# Side-chain substitutions in a minibinder against the RimO TRAM domain

The target is the TRAM domain of the ribosomal protein uS12 methylthiotransferase RimO from *Desulfotalea psychrophila*.

Target sequence: KKYVGTVQKVLVEGVSEETDLLLEGRTQYQAADVDGRVYINEGQVVAGEIVDILITDSQQYDLVGGVVS

Starting binder sequence: SAAQRRARRLARMSEILIKQLSKRAQRILAELLGEIIELDDPGLDVDAFVRRRIAGLSEADRRRVTAVAKLYHKLVQISRPAARRLLRRLRARQ

A model of the two together, with the target as the first chain:
Amino acid sequence: KKYVGTVQKVLVEGVSEETDLLLEGRTQYQAADVDGRVYINEGQVVAGEIVDILITDSQQYDLVGGVVS
Amino acid sequence: SAAQRRARRLARMSEILIKQLSKRAQRILAELLGEIIELDDPGLDVDAFVRRRIAGLSEADRRRVTAVAKLYHKLVQISRPAARRLLRRLRARQ
């Protein structure tokens, strides 16, 4: 909830295994030993890039957002 | 277990996409998911199944409804209880 409305830098890891309408990534605050992801539901991004994501929702450790600019 | 983790991911991704849908699309989706779980058909051609029902929706909502229907079809195969819970939550949004 505290991240909603903020822009976060997200390392894009790739298209979700289950649907191509969502990409997955993580912020630096969601390190490998944290079971949280950023689901990217809008914008064009390439895996391996760090992009600015406007966070629009959160559930537990997961964040949801879209690419800005 | 791996199956339980996958079921949770399928439900979560479905909920993310559902929140992007118009109310009209959510109502249509609730009907479609109810039919999918009742059919219990692993071989269902989801694209064909939804095509006529979603024709009046925006292109974005057509893509999202189709995606959720496909996620749901998989979820039904893995965990009927999780599929029932997702459908209850969608119906409660209406």
């Amino acid at each position: 909830k505290k991240y909603v409305g903020t822009v976060q830098k997200v390392l894009v890891e790739g298209v979700s295994e289950e649907t191509d309408l969502l990409l997955e990534g993580r912020t630096q605050y969601q390190a490998a030993d944290v079971d949280g992801r950023v689901y990217i539901n809008e914008g064009q991004v390439v895996a391996g890039e760090i992009v600015d994501i406007l966070i629009t929702d959160s559930q537990q450790y997961d964040l949801v957002g879209g690419v800005v600019s | 277990s791996a199956a339980q983790r996958r079921a949770r991911r399928l439900a979560r991704m479905s909920e993310i996409l559902i929140k992007q849908l118009s109310k009209r699309a959510q109502r249509i989706l609730a009907e479609l998911l109810g039919e999918i779980i009742e059919l219990d058909d692993p071989g269902l051609d989801v694209d064909a199944f939804v095509r006529r029902r979603i024709a009046g929706l925006s292109e974005a909502d057509r893509r999202r409804v189709t995606a959720v229907a496909k996620l749901y079809h998989k979820l039904v195969q893995i965990s009927r209880p999780a599929a029932r819970r997702l459908l209850r939550r969608l119906r409660a949004r209406q």

Every structure and outcome described here is a computed prediction of the interface, and none is a laboratory measurement.

## Helices 1 and 4 and the target's loops

Should R6K be made in the starting design, predicted recognition of the target improves. On the binder's helix 1, lysine keeps the salt bridge that arginine formed with the target's Glu18. The binder's Arg9 now also pairs with that glutamate, while its Lys74 lets go. The gain may stem from this rearrangement of charges, although the contacts do not settle the matter. This candidate becomes the running best.

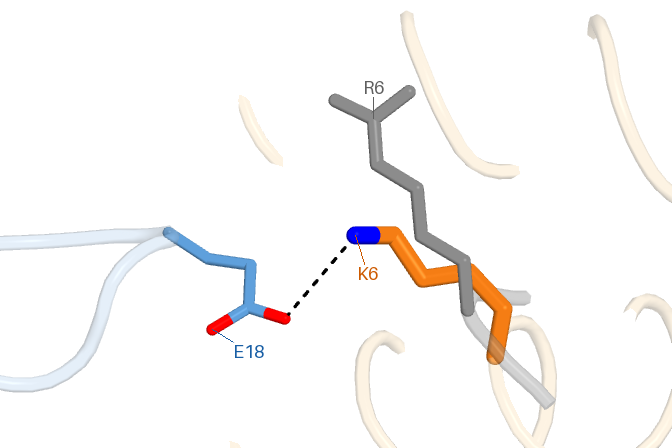
R6K beside the target's Glu18, with the old side chain in gray, the new one in orange and target residues in blue. Dashes in these pictures mark polar contacts in a single prediction; the text follows the consensus of the predictions, so the two can differ.

Variant I16M/R63E shows a large loss in predicted affinity and is discarded. In the running best, the binder's Ile16 rests on the target's Leu22, Tyr39 and Val64, while Arg63, on binder helix 4, grazes the target's Leu21. The candidate cannot be placed reliably, so its contacts are unknown. A more flexible residue on the hydrophobic patch, or a new negative charge near an acidic loop, could be responsible.

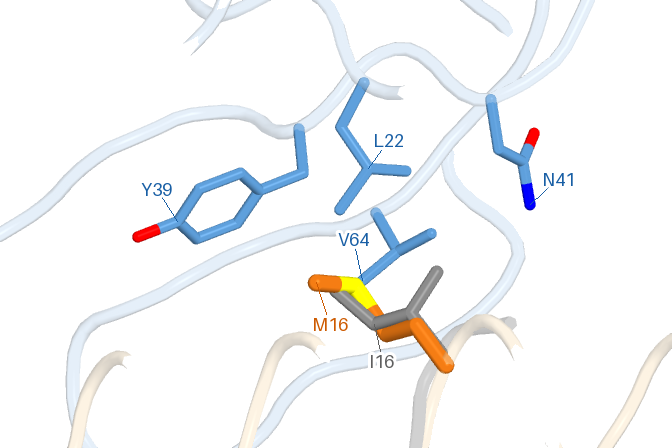
I16M with the target's Leu22, Tyr39, Asn41 and Val64.

With L10E/Q20I, the modelled association seems to deteriorate sharply. Binder Leu10 lay against the target's Glu18, and binder Gln20 hydrogen-bonded to the backbone of the target's Asn41. No dependable binding arrangement emerges for the candidate. Glutamate would bring like charges together, and an isoleucine side chain cannot form the hydrogen bond, so both substitutions are suspect and neither is kept.

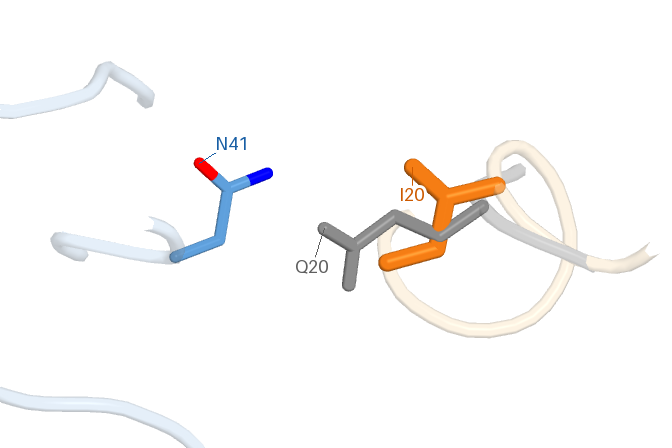
Q20I near the target's Asn41, with the variant superimposed on the earlier design's pose.

With R12K/L17Y in place, the binder is predicted to fall far below the running best. Its Arg12 had touched the target's Tyr39 and formed a salt bridge with Asp62, and its Leu17 had nestled against the target's Leu21 and Leu22. The candidate's position on the target is again uncertain. Lysine preserves the charge, whereas tyrosine may be too bulky for the leucine pair, but their effects cannot be separated. Both are dropped.

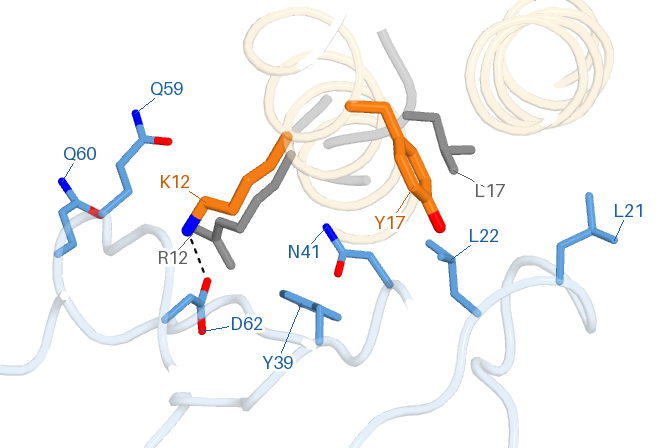
R12K/L17Y with target residues including Leu21, Leu22, Tyr39 and Asp62.

Should R64G be made, predicted recognition deteriorates. The binder's position 64 only brushes the target's Leu21 with either residue, so the contacts offer no explanation. Glycine may destabilize helix 4, and removing a positive charge may weaken attraction to this acidic surface. Arg64 stays.

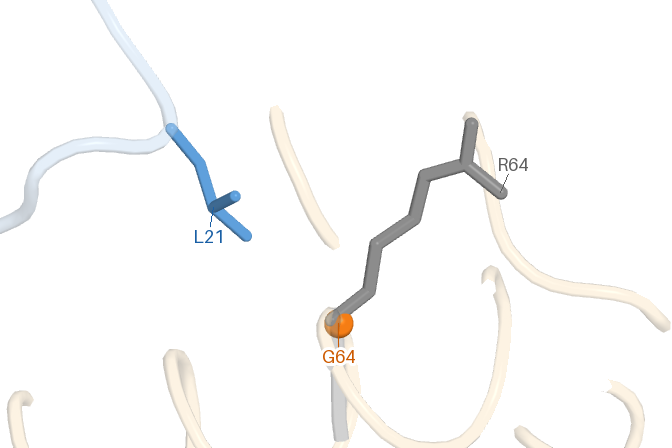
R64G beside the target's Leu21.

## Helix 1 across the target's strands

Variant R12F/L71M shows a gain in predicted affinity. Phenylalanine gives up the salt bridge to the target's Asp62 but spreads over its Tyr39, Ser58, Gln59, Asp62, Leu63 and Val64. On binder helix 4, Met71 touches the target's Glu18 as leucine did. The binder's Arg5 and Arg8 engage the target's Asp35 and Gln60, respectively, while its Arg9 leaves the target's Glu18 and Glu24. The ring's broad footprint is a plausible cause, though this pair does not isolate it. Both substitutions enter the running best.

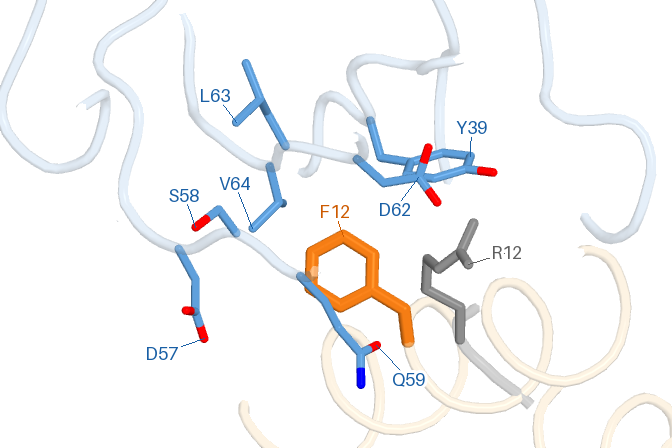
R12F with the target's Tyr39, Asp57 to Gln59 and Asp62 to Val64.

With I16F/R63Y, the modelled association seems to deteriorate greatly. The binder's Phe16 reaches the target's Gly65 but lacks isoleucine's contact with Tyr39. Binder Phe12 also leaves that tyrosine, and binder Gln20 loses its backbone hydrogen bond, suggesting that a second ring crowds helix 1 out of position. Binder Tyr63 still touches the target's Leu21 but cannot keep the salt bridge arginine now makes with Asp20. The pair is rejected.

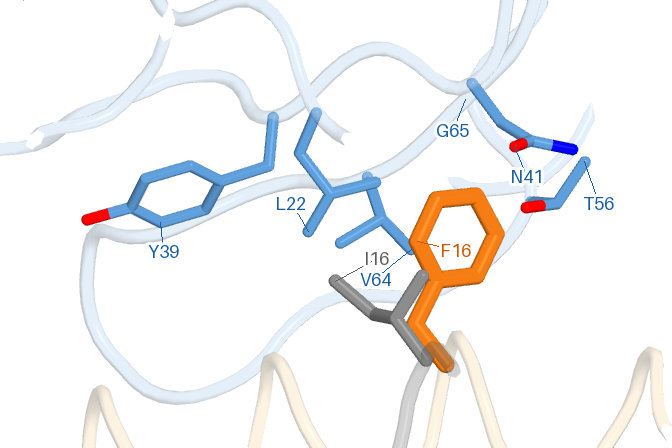
I16F with target residues including Leu22, Tyr39, Val64 and Gly65.

With K6R/G34A in place, the binder roughly matches the running best in predicted affinity. The restored Arg6 forms a salt bridge with the target's Glu18, which lysine by now scarcely reaches. Position 34, on binder helix 2, has no lasting target contact either way. Lysine's earlier advantage may therefore depend on its surroundings, and an added salt bridge need not help. The running best is unchanged.

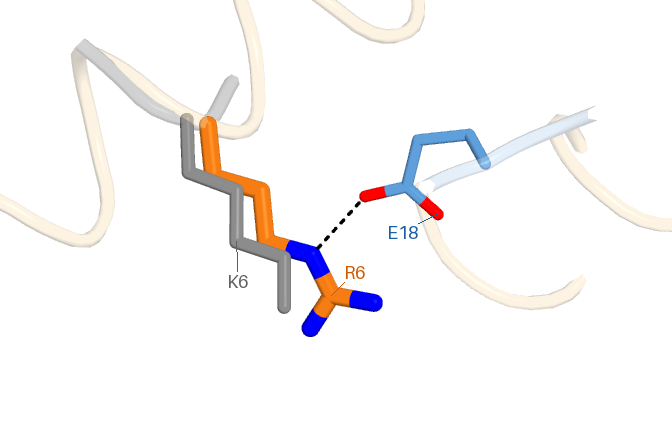
K6R beside the target's Glu18.

Should F12T be made, predicted recognition deteriorates. Threonine touches the target's Tyr39 and hydrogen-bonds to Gln59 but abandons the rest of the ring's footprint, and binder Arg5 loses its salt bridge to the target's Asp35. New polar contacts from binder Arg9 apparently cannot make up for the uncovered surface. Phe12 is retained.

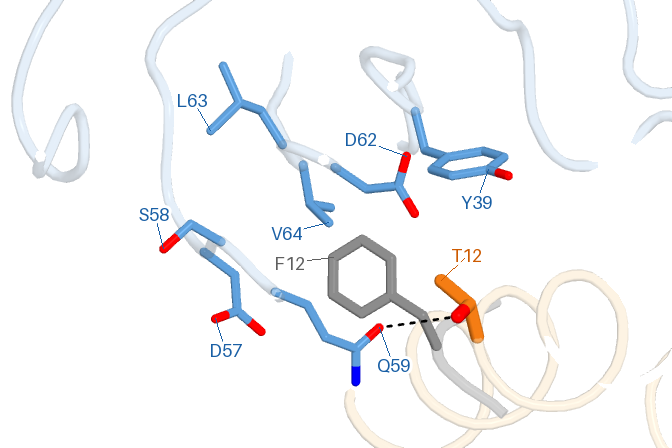
F12T with target residues including Tyr39, Gln59, Asp62 and Val64.

Variant M13Q/R52E shows a gain in predicted affinity. On binder helix 1, glutamine preserves methionine's contacts with the target's Glu18, Leu22 and Tyr39 and adds hydrogen bonds to Ser16 and Tyr39. An amide of similar length seems well suited to this partly polar site. Position 52, on binder helix 3, stays clear of the target, although an indirect contribution cannot be excluded. Both substitutions are carried forward.

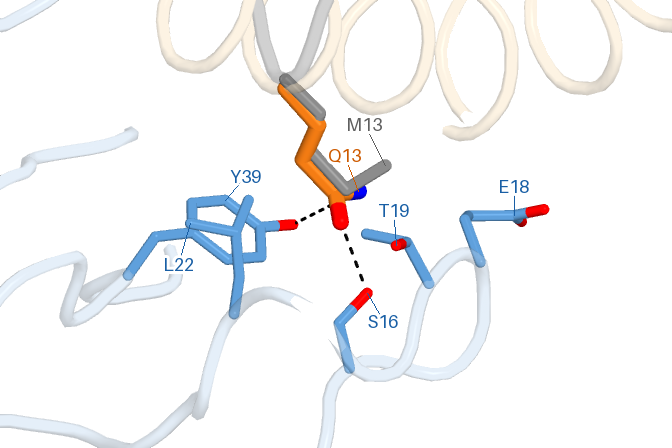
M13Q with the target's Ser16, Glu18, Thr19, Leu22 and Tyr39.

## The periphery and the central patch

With A92R, the modelled association seems to hold. Neither residue makes a persistent target contact from binder helix 5, and the loss of a salt bridge between binder Arg8 and the target's Asp35 has no evident cost. Positive charge this far from the interface appears to offer little, and the substitution is not adopted.

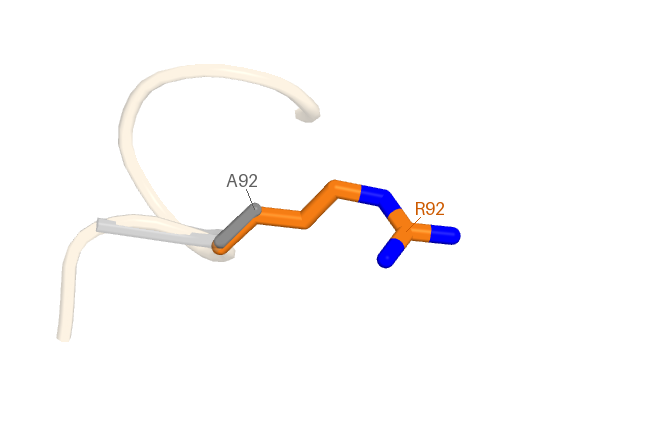
A92R, with no target residue near enough to be drawn.

With F12M in place, the binder is predicted to underperform the running best. Methionine reaches only the target's Tyr39 and Gln59, and the binder's Arg5 and Arg8 lose their respective contacts with the target's Asp35 and Gln60. Hydrophobicity alone seems insufficient, perhaps because a flexible chain cannot cover the surface as a flat ring does. Phenylalanine stays.

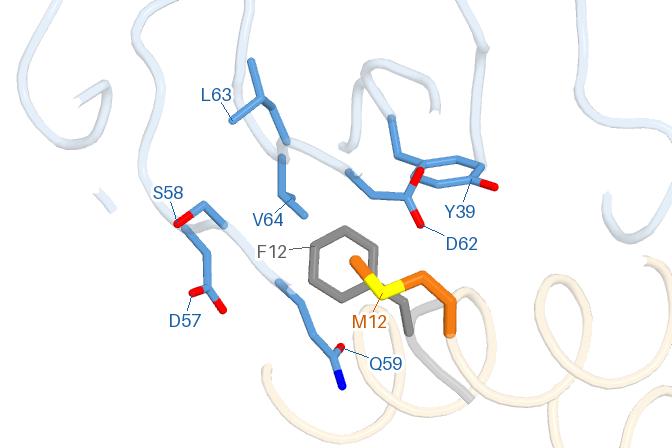
F12M with target residues including Tyr39, Gln59, Leu63 and Val64.

Should F12Q be made, predicted recognition deteriorates. A hydrogen bond to the target's Asp62 replaces the ring's extensive packing, and the binder's Arg5 and Arg8 both lose their salt bridges to the target's Asp35. As with threonine, a polar bond appears a poor exchange for surface coverage. The candidate is set aside.

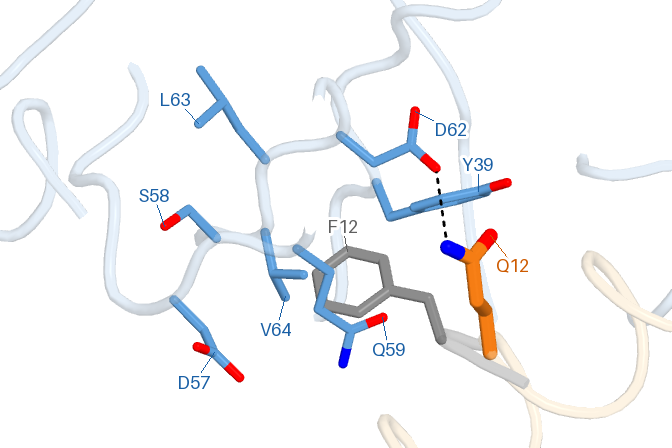
F12Q with target residues including Tyr39, Gln59 and Asp62.

Variant L10A/F12V shows a large loss in predicted affinity. Binder Ala10 hardly reaches the target's Glu18, and binder Val12 retains only the contact with the target's Tyr39. The binder's Arg5 and Arg9 also lose their bonds to the target's Asp35. Shrinking two side chains on the same helical face probably leaves it poorly supported, though the share of each is unknown. Neither is kept.

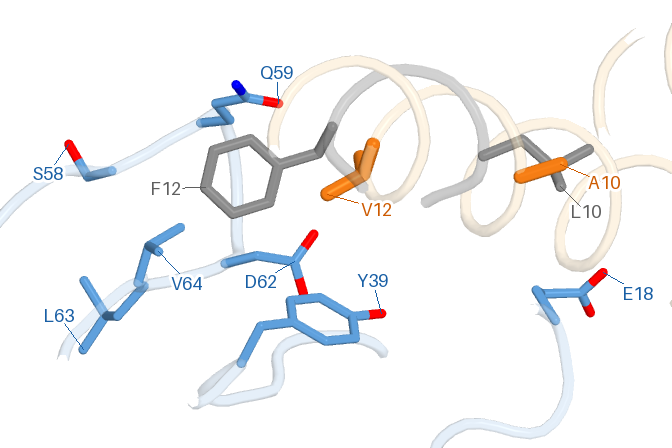
L10A/F12V with target residues including Glu18, Tyr39, Asp62 and Val64.

With F12W/K74A, the modelled association seems to deteriorate. Tryptophan covers much the same target surface as phenylalanine, gaining Asp57 and losing Leu63. Alanine removes the salt bridge from binder helix 4 to the target's Glu18, and binder Arg9 shifts to that glutamate from the target's Asp35 and Arg37. Either the larger ring or the missing charge could account for the decline, and the pair is discarded.

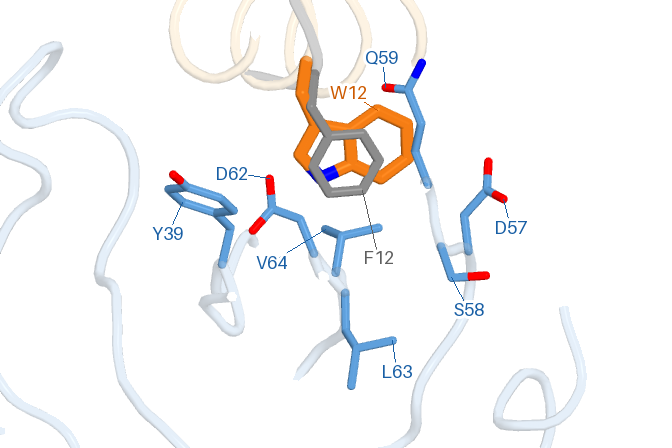
F12W with target residues including Tyr39, Asp57, Asp62 and Leu63.

With L10K/I16V in place, the binder is predicted to underperform the running best. Its Lys10 gains a salt bridge to the target's Glu18 while its Lys74 loses one, so the charge pair is merely exchanged. Binder Val16 still touches the target's Leu22, Asn41 and Val64 but no longer Tyr39. That thinner packing may contribute to the decline, and neither substitution is retained.

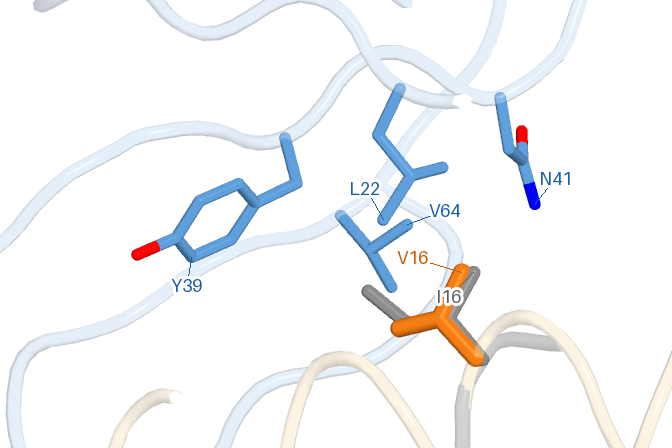
I16V with the target's Leu22, Tyr39, Asn41 and Val64.

## The flanking loops and their neighbouring strands

Should R9M/R63K be made, predicted recognition deteriorates. Binder Arg9 had hydrogen-bonded to the backbone of the target's Asp35 and lain against Arg37 despite their like charges, whereas methionine only skims the target's Tyr39 and Asp62. Binder Lys63 loses the salt bridge to the target's Asp20 and most of the contact with Leu21. Arginine's reach and hydrogen bonding may matter at either site, and both arginines stay.

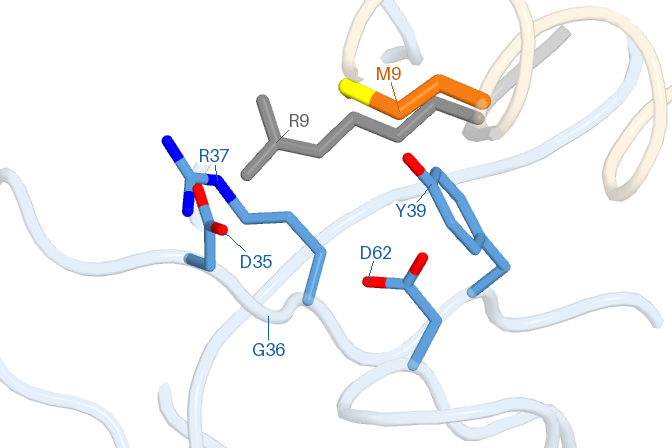
R9M with the target's Asp35, Gly36, Arg37, Tyr39 and Asp62.

Variant L17T shows a loss in predicted affinity. Threonine makes only glancing contact with the target's Leu21 and Leu22, where leucine fitted closely, and binder Gln20 loses its hydrogen bond to the target's Asn41. The shorter, more polar side chain probably leaves this hydrophobic pair poorly covered. Leu17 is retained.

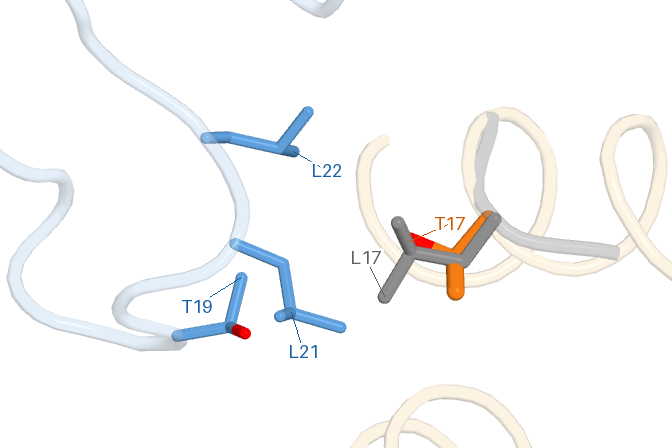
L17T with the target's Thr19, Leu21 and Leu22.

With I16N/K19S, the modelled association seems to deteriorate. Binder Asn16 hydrogen-bonds to the target's Asn41 but withdraws from Leu22, Tyr39 and Val64, and binder Gln20 loses its own bond to that asparagine. Binder Ser19 gives up lysine's salt bridge to the target's Asp57. Lost hydrophobic packing and lost charge pairing may both contribute, and the candidate is not kept.

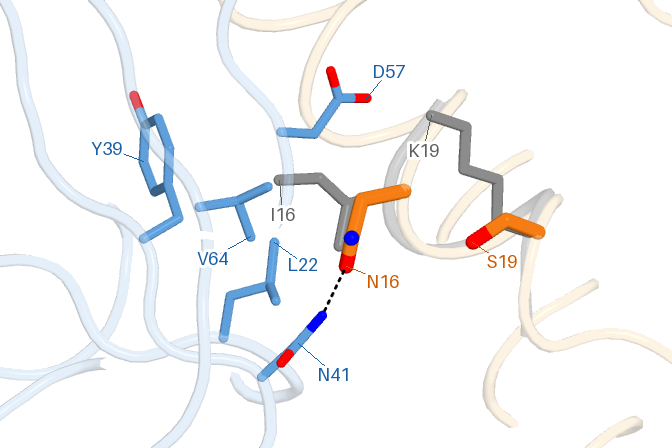
I16N/K19S with the target's Leu22, Tyr39, Asn41, Asp57 and Val64.

## The interface as a whole

The best design overall carries R6K/R12F/M13Q/R52E/L71M. It is predicted to bind far better than the starting design, and its interface is modelled with confidence.

Final binder sequence: SAAQRKARRLAFQSEILIKQLSKRAQRILAELLGEIIELDDPGLDVDAFVRERIAGLSEADRRRVTAVAKMYHKLVQISRPAARRLLRRLRARQ

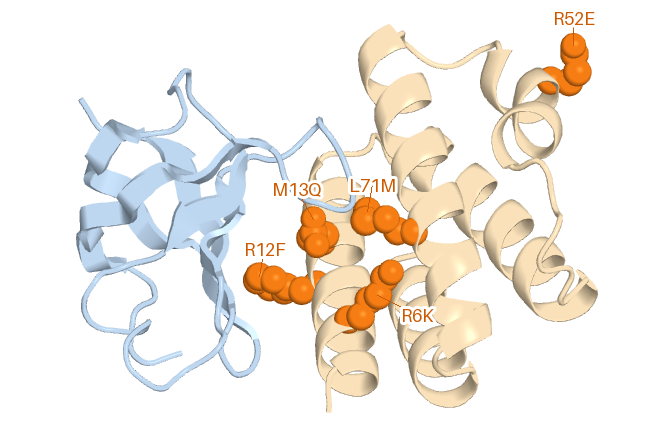
The final complex, with the target in pale blue, the binder in pale orange and the side chains that differ from the start as orange spheres.

The predictions favor a binder whose helix 1 covers the target's Leu21, Leu22, Tyr39 and Val64 with closely fitting side chains. The clearest preferences are phenylalanine at binder position 12, over threonine, methionine or glutamine, and leucine at 17, over threonine. Isoleucine at 16, leucine at 10 and hydrogen-bonding glutamines at 13 and 20 are also favored, although the evidence for them comes from paired substitutions.

Around this core, the favored design meets an acidic rim with positive charge. Binder Arg5, Arg8 and Arg9 engage the target's Asp35, binder Lys19 pairs with its Asp57, and from helix 4, Arg63 and Lys74 pair with its Asp20 and Glu18, respectively, with Met71 resting on the same loop. The predictions argue against trading broad packing at binder positions 12 and 16 for an isolated hydrogen bond, and against glycine at 64. More tentatively, they discourage large rings at binder positions 16 and 17 and acidic residues facing the target's Glu18 and Asp20.